The target is a bZIP transcription factor from Paenibacillus.

Target sequence: MYVIFYEYIGGTKGRVRGWKEPEDDEPDYDLMFVLVDELPELYRDGNVSYVDINTGDITFEPIPQPEPSGETLPDKVDRLEQENAQLRGQIEGANAEVARLNDDFTAFLEEYYLGGA

Starting binder: SLEELLSPESREILELFREALELYQYAKSGKMSEKELREADRIYEEIQEQFAEYNMDLDYAEYLWLKMTSYARSGNHEGAEEVYDEVLEYLLSQ

In silico complex, binder last:
Amino acid sequence: MYVIFYEYIGGTKGRVRGWKEPEDDEPDYDLMFVLVDELPELYRDGNVSYVDINTGDITFEPIPQPEPSGETLPDKVDRLEQENAQLRGQIEGANAEVARLNDDFTAFLEEYYLGGA
Amino acid sequence: SLEELLSPESREILELFREALELYQYAKSGKMSEKELREADRIYEEIQEQFAEYNMDLDYAEYLWLKMTSYARSGNHEGAEEVYDEVLEYLLSQ
């Protein structure tokens, strides 16, 4: 004999919460439950489990999918890695430009102060 | 870490989901005592309260909870950990 705990969702349908073996033949829990003679298949990967409160029969429904809210975490990591690479390239380019401008300025100063020679 | 980018409020919510994940790690094939189920109820109620307080999507809270606990109860711990990452992503977007 097994106890199946459930959350009532309407009609004769309960959402399975868990199971256990009872301590005695007439268990009395402060949670909603049904008793079954044999432990059925209670869970399937990727599914929500339901119990018929009257019969103890188990059914499964796929986990409900919300409307997509956007980018997944793996996709976000890929995008941020690409952005990081682009920013590193921009920094390298900016550093090269600063170096070039510094060279130009140095050459200007040499011409200005020494070119009269 | 990405968790360090969260506000204190969002970090508290993430911690509640971690607490639930750990609770279900001890539930082999969904075998759970009344005490464990009441603890799960407490955690979920607090998640709902935090989502409501910060005007977050309560339907999405239910989705995340249902998905994580369903994977955990079926023994798919990798799937449950992926939902934990999905919670982090959602909180970062808030």

Every structure and binding effect described here is a computer prediction, not a measurement.

## Round 1: Y63S/E89Y

The binder's Tyr63, in helix 3, lies against target Pro64, Gln65 and Pro66, while Glu89 in helix 4 has no lasting contact. When Y63S/E89Y is introduced, the predicted complex is far weaker than with the parent sequence, the best design so far. No reliable binding arrangement emerges. Serine is probably too small to cover the prolines, though E89Y may also contribute.

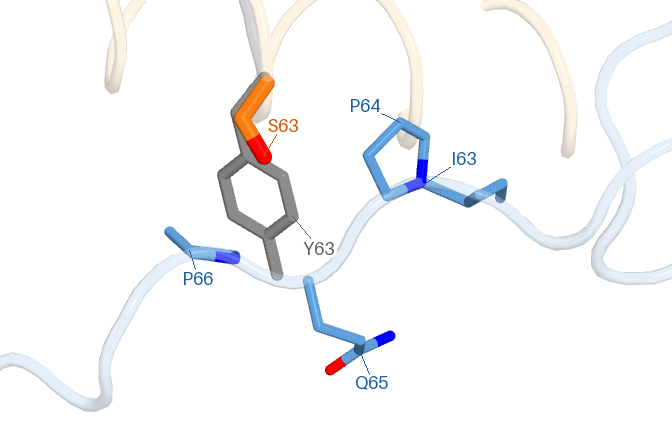
Y63S overlaid on the parent's pose near target Ile63 to Pro66, with the old side chain gray, the new one orange and target residues blue. These views use one predicted model apiece and draw its polar contacts as dashes; the text follows the consensus of the predictions, so the two can differ.

## Round 2: S29V/K31I/S74T

In a binder loop, Ser29 makes a backbone hydrogen bond to target Trp19, and Lys31 rests on that tryptophan while pairing with target Glu21. Ser74 grazes target Tyr43 to Asp45. Here's the takeaway: predicted binding deteriorates sharply. The binder's placement becomes uncertain. Losing the lysine's charge may matter, as may stiffening the loop with branched residues.

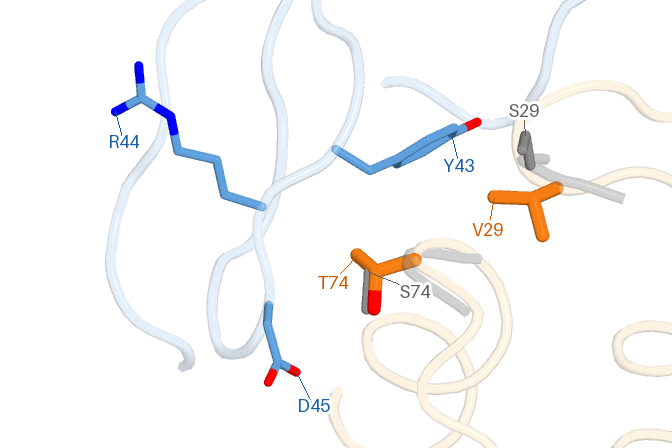
S74T and S29V overlaid on the parent's pose, with target Tyr43, Arg44 and Asp45.

## Round 3: G30V/E34L/R73Y/E89Y

Binder Gly30 bonds backbone to backbone with target Trp19. Glu34, in helix 2, forms a salt bridge with target Lys20 and touches Phe5, Tyr29 and Leu31 there. Binder Arg73 meets target Tyr43, and Glu89 has no steady partner. With these substitutions included, the binder is expected to badly underperform the parent. No clear docking results. Valine may distort the loop, and leucine cannot form the salt bridge.

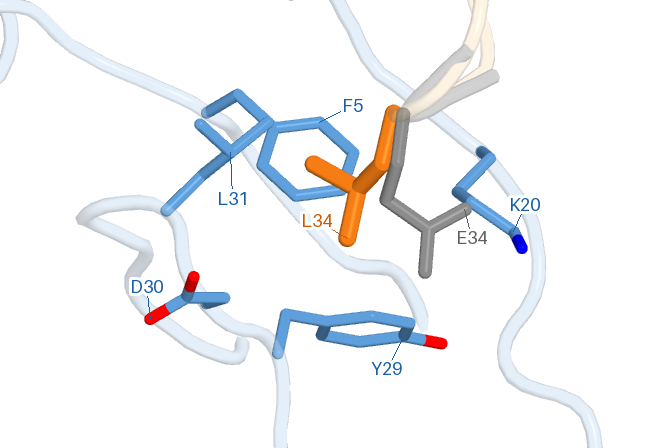
E34L overlaid on the parent's pose, with target Phe5, Lys20, Tyr29 and Leu31.

## Round 4: M32V/E36D/R73M

Binder Met32 pairs its backbone with target Trp19, Glu36 makes no regular contact, and Arg73 leans on target Tyr43. Predicted affinity after M32V/E36D/R73M stands above the parent's, so all three carry forward.

Val32 keeps the backbone bond and adds contact with target Gly18. Met73 touches target Arg17 as well as Tyr43, binder Leu66 reaches target Arg15, and Asp36 stays uninvolved. Valine suits strand-like pairing, and methionine may spare target Arg17 a positive neighbor, but neither is tested alone.

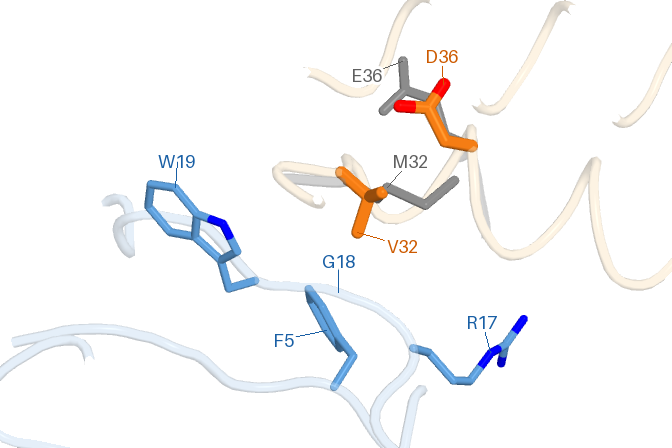
M32V and E36D, with the old binder overlaid on the new pose beside target Phe5 and Arg17 to Trp19.

## Round 5: V32A/D57N/L66K/M73P

The binder's Val32 covers target Gly18, and Asp57 brushes target Ser69. Leu66 sits against target Arg15, Val48 and Pro64, and Met73 against target Arg17 and Tyr43. When these four change, the modelled complex is weaker. Ala32 retains only its backbone bond, Asn57 and Lys66 have no steady partners, and Pro73 loses target Arg17. Reduced nonpolar packing is a likely cause.

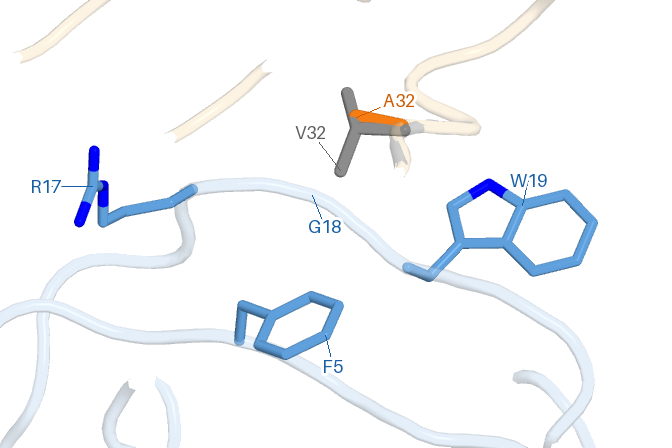
V32A beside target Phe5, Arg17, Gly18 and Trp19.

## Round 6: E34W/D41Q

Both positions anchor helix 2 through salt bridges: binder Glu34 to target Lys20, and binder Asp41 to target Arg17. The takeaway is that predicted binding falls steeply. Trp34 spreads over target Phe5, Pro27, Tyr29 and Leu31, and Gln41 hydrogen-bonds to target Arg17. These contacts apparently cannot replace the charge pairs.

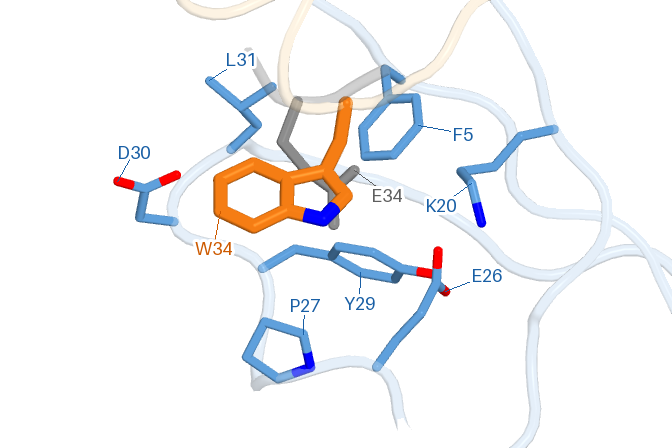
E34W among target Phe5, Lys20, Pro27, Tyr29 and Leu31.

## Round 7: L37N/L66D/N76H

Binder Leu37 nestles among target Phe5, Arg17 and Leu31. Leu66 covers target Arg15, Val48 and Pro64, and Asn76 hydrogen-bonds to target Asp45. As long as this trio is included, the binder is predicted to trail the parent by a wide margin.

Asn37 bonds to target Arg17 but loses Phe5, Asp66 pairs with target Arg15, and His76 preserves the bond to target Asp45. Placing polar groups on largely hydrophobic patches probably costs more than it returns.

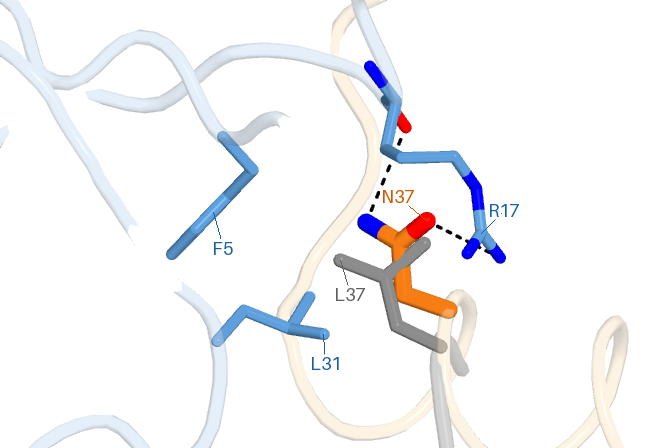
L37N beside target Phe5, Arg17 and Leu31.

## Round 8: K31M/K67L

The binder's Lys31 lies on target Trp19, and Lys67 on target Ile63. Computed affinity after K31M/K67L stands far below the parent's. The binder docks differently, leaving Met31 without a stable partner and Leu67 against target Leu80. Lys31 may help hold the loop in place, although either substitution could drive the move.

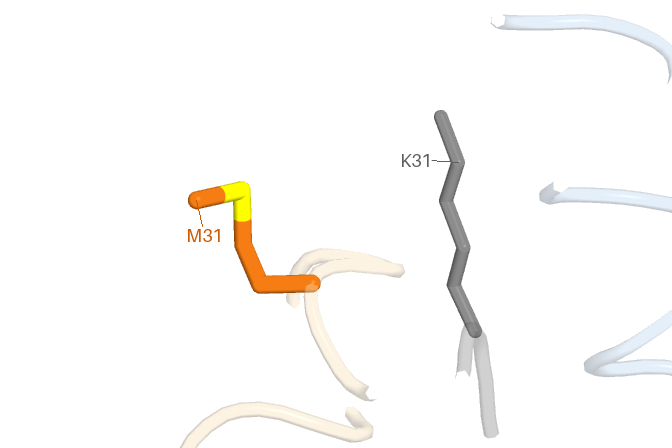
K31M, with the old binder overlaid on the new pose.

## Round 9: E34K/L37G/R38Q/L66P

Binder Glu34 pairs with target Lys20, and Arg38 with target Asp30. Leu37 and Leu66 cover the patches around target Phe5 and Val48, respectively. When all four are replaced, the predicted complex is much weaker. No dependable arrangement is found. Lys34 would face another positive charge, while glycine and proline remove bulk and tend to destabilize helices.

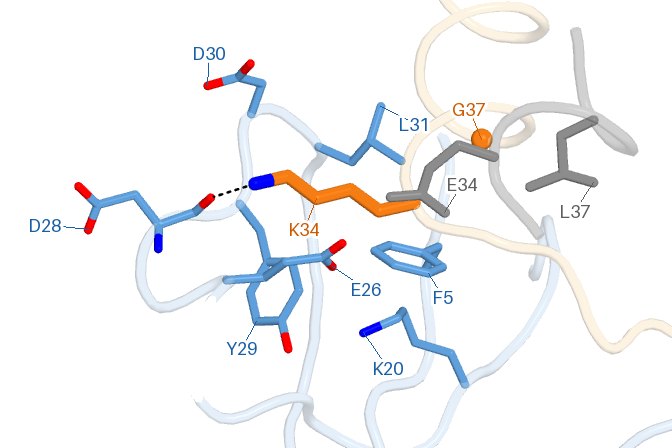
E34K and L37G with target Phe5, Lys20, Tyr29 and Leu31.

## Round 10: E34K/L37P/E62Y/N76A

The binder's Glu34 and Leu37 engage target Lys20 and the Phe5 patch. Glu62 skims target Arg15, and Asn76 bonds to target Asp45. Here's the takeaway: modelled binding deteriorates severely.

The binder shifts. Lys34 meets target Asp28, Pro37 loses target Leu31, Tyr62 stays marginal, and Ala76 gives up its hydrogen bond. Charge reversal and a proline in helix 2 are plausible culprits.

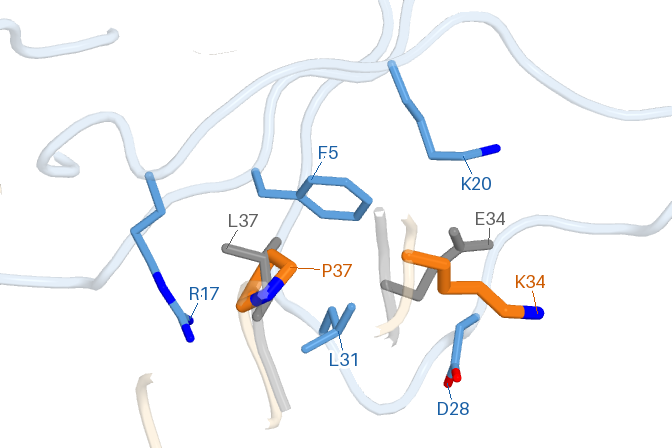
E34K and L37P, with the old binder overlaid on the new pose near target Phe5, Arg17, Lys20, Asp28 and Leu31.

## Round 11: S29P/K31R/M56I/L66D

Binder Ser29 and Lys31 both contact target Trp19, Met56 grazes target Leu73, and Leu66 covers target Arg15, Val48 and Pro64. With this set included, the binder is expected to underperform the parent.

Pro29 and Arg31 stay on target Trp19, Arg31 pairs with target Glu21, and Ile56 has no steady contact. Asp66 forms a salt bridge with target Arg15 but abandons Val48 and Pro64, and that lost packing may explain the decline.

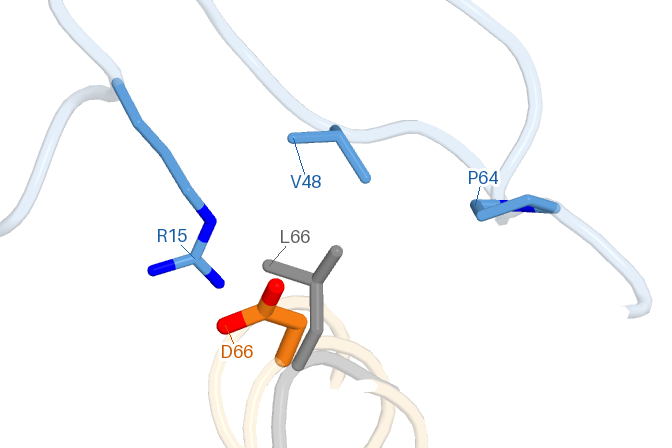
L66D beside target Arg15, Val48 and Pro64.

## Round 12: R38H/E62D/Y63L

The binder's Arg38 pairs with target Asp30, Glu62 just reaches target Arg15, and Tyr63 spans target Pro64 to Pro66. Predicted affinity afterward is about level with the parent's, and the parent stays.

His38 settles on target Leu31, Asp62 falls away, and Leu63 still covers both prolines. Read alongside round 1, this suggests that binder position 63 needs hydrophobic bulk, though not necessarily a ring.

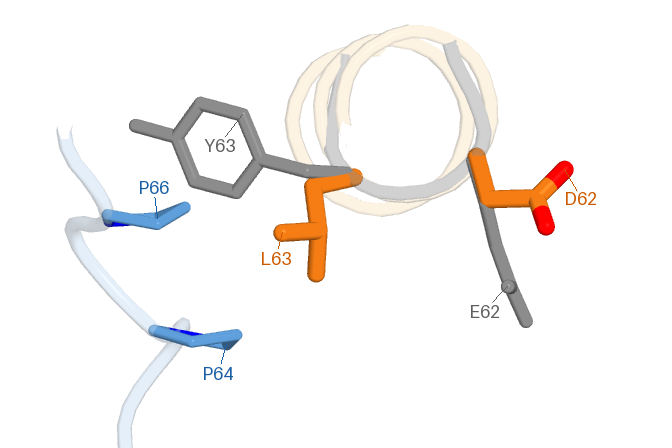
Y63L and E62D, with the old binder overlaid on the new pose near target Pro64 and Pro66.

## Round 13: E34S/L66D/K67I/M73R

Binder Glu34 pairs with target Lys20, while Leu66, Lys67 and Met73 touch target Val48, Ile63 and Tyr43, respectively. When these substitutions are introduced, the computed complex is weaker.

The binder slides, and Ser34 bonds to target Asp25 and Asp28. Asp66 disengages, while Ile67 and Arg73 keep their predecessors' partners. The missing salt bridge and leucine packing seem the likeliest causes.

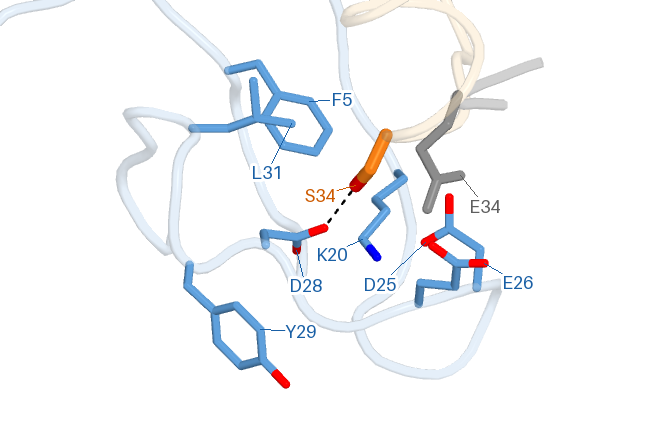
E34S with target Lys20, Asp25, Asp28 and Tyr29.

## Round 14: Y60W/K67M/Y71F/S74A

Along the binder's helix 3, Tyr60 touches target Pro66, Lys67 meets target Ile63, Tyr71 lies on target Gly46 and Ile63, and Ser74 skims target Tyr43 to Asp45. The takeaway is that predicted binding improves, and all four join the parent sequence.

Trp60 extends over target Gln65, Pro66 and Pro68 and hydrogen-bonds to the backbone of target Glu67. Met67 covers target Gly46 and Ile63, Phe71 meets target Asp45 and Gly46, and Ala74 sits on target Tyr43. Binder Leu66 and Met73 lose target Arg15 and Arg17, respectively. A broader ring and a less polar helix face probably suit these loops, though the credit cannot be divided.

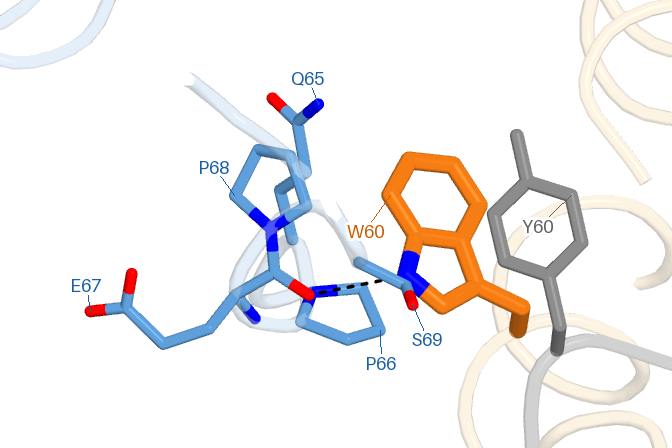
Y60W along target Gln65 to Ser69.

## Round 15: K28R/L66Y

Binder Lys28 lightly touches target Trp19, and Leu66 now rests on target Ile63. As long as K28R/L66Y is included, the binder is predicted to lag behind the parent. Arg28 remains peripheral, while Tyr66 keeps target Ile63 and adds a hydrogen bond to target Arg15. The contacts do not explain this decline.

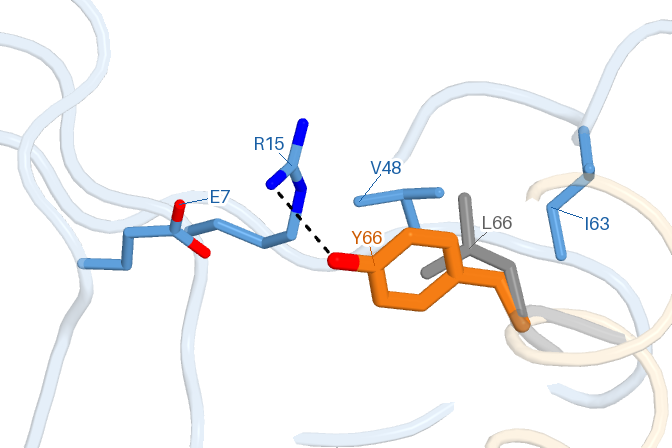
L66Y among target Glu7, Arg15, Val48 and Ile63.

## Round 16: K31F/E34Q/D41I

The binder's Lys31, Glu34 and Asp41 form salt bridges with target Glu21, Lys20 and Arg17, respectively. Modelled affinity after K31F/E34Q/D41I stands far below the parent's.

Phe31 moves onto target Lys20, Gln34 bonds to the backbone of target Asp30, and Ile41 rests against target Arg17. The binder shifts, and its Ser29 and Gly30 lose their bonds to target Trp19. The charge pairs probably help keep this loop aligned.

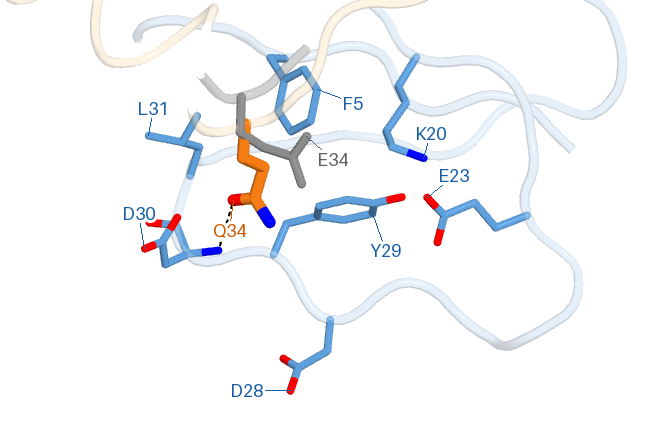
E34Q with target Phe5, Lys20, Tyr29 and Asp30.

## Round 17: S29P/L37I

Binder Ser29 makes a backbone hydrogen bond to target Trp19. Leu37 sits among target Phe5, Arg17 and Leu31, with a backbone hydrogen bond to that arginine. When S29P/L37I is introduced, the predicted complex is tighter, and both substitutions are kept.

Pro29 preserves its bond, and binder Lys28 now lies on target Trp19. Ile37 fills the same patch, without the hydrogen bond. Proline may steady the loop while isoleucine maintains hydrophobic packing. S29P also appeared in round 11's decline, so its own effect is unresolved.

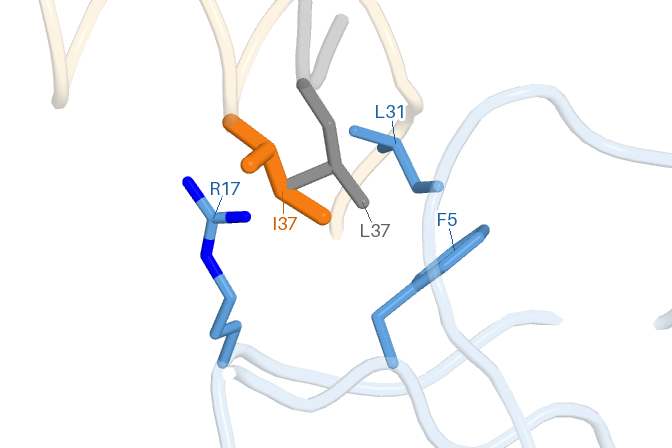
L37I beside target Phe5, Arg17 and Leu31.

## What this target wants

The best design combines rounds 4, 14 and 17 and is predicted to bind far better than the starting binder.

Final binder: SLEELLSPESREILELFREALELYQYAKPGKVSEKDIREADRIYEEIQEQFAEYNMDLDWAEYLWLMMTSFAMAGNHEGAEEVYDEVLEYLLSQ

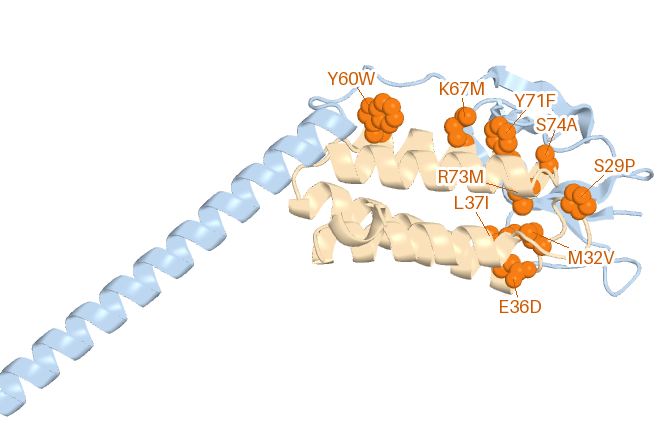
The final complex, with the target pale blue, the binder pale orange and side chains that differ from the start as orange spheres.

The predictions favor a binder loop that pairs its backbone with target Trp19, here through Pro29, Gly30 and Val32. Nearby, they favor keeping binder Lys31, Glu34 and Asp41 opposite target Glu21, Lys20 and Arg17. Binder position 37 does best with isoleucine or leucine against target Phe5 and Leu31.

On helix 3, they favor a mostly nonpolar face: Trp60 and a bulky residue at 63 over the target's prolines, Leu66 and Met67 on target Ile63, and Phe71, Met73 and Ala74 along target Tyr43 to Gly46. Binder Asn76 adds a hydrogen bond to target Asp45.

They disfavor removing the charges at binder positions 31, 34 and 41, putting charged or polar residues at 37 or 66, and placing proline within the contacting helices. Because substitutions always came in groups, these preferences are inferred from combinations.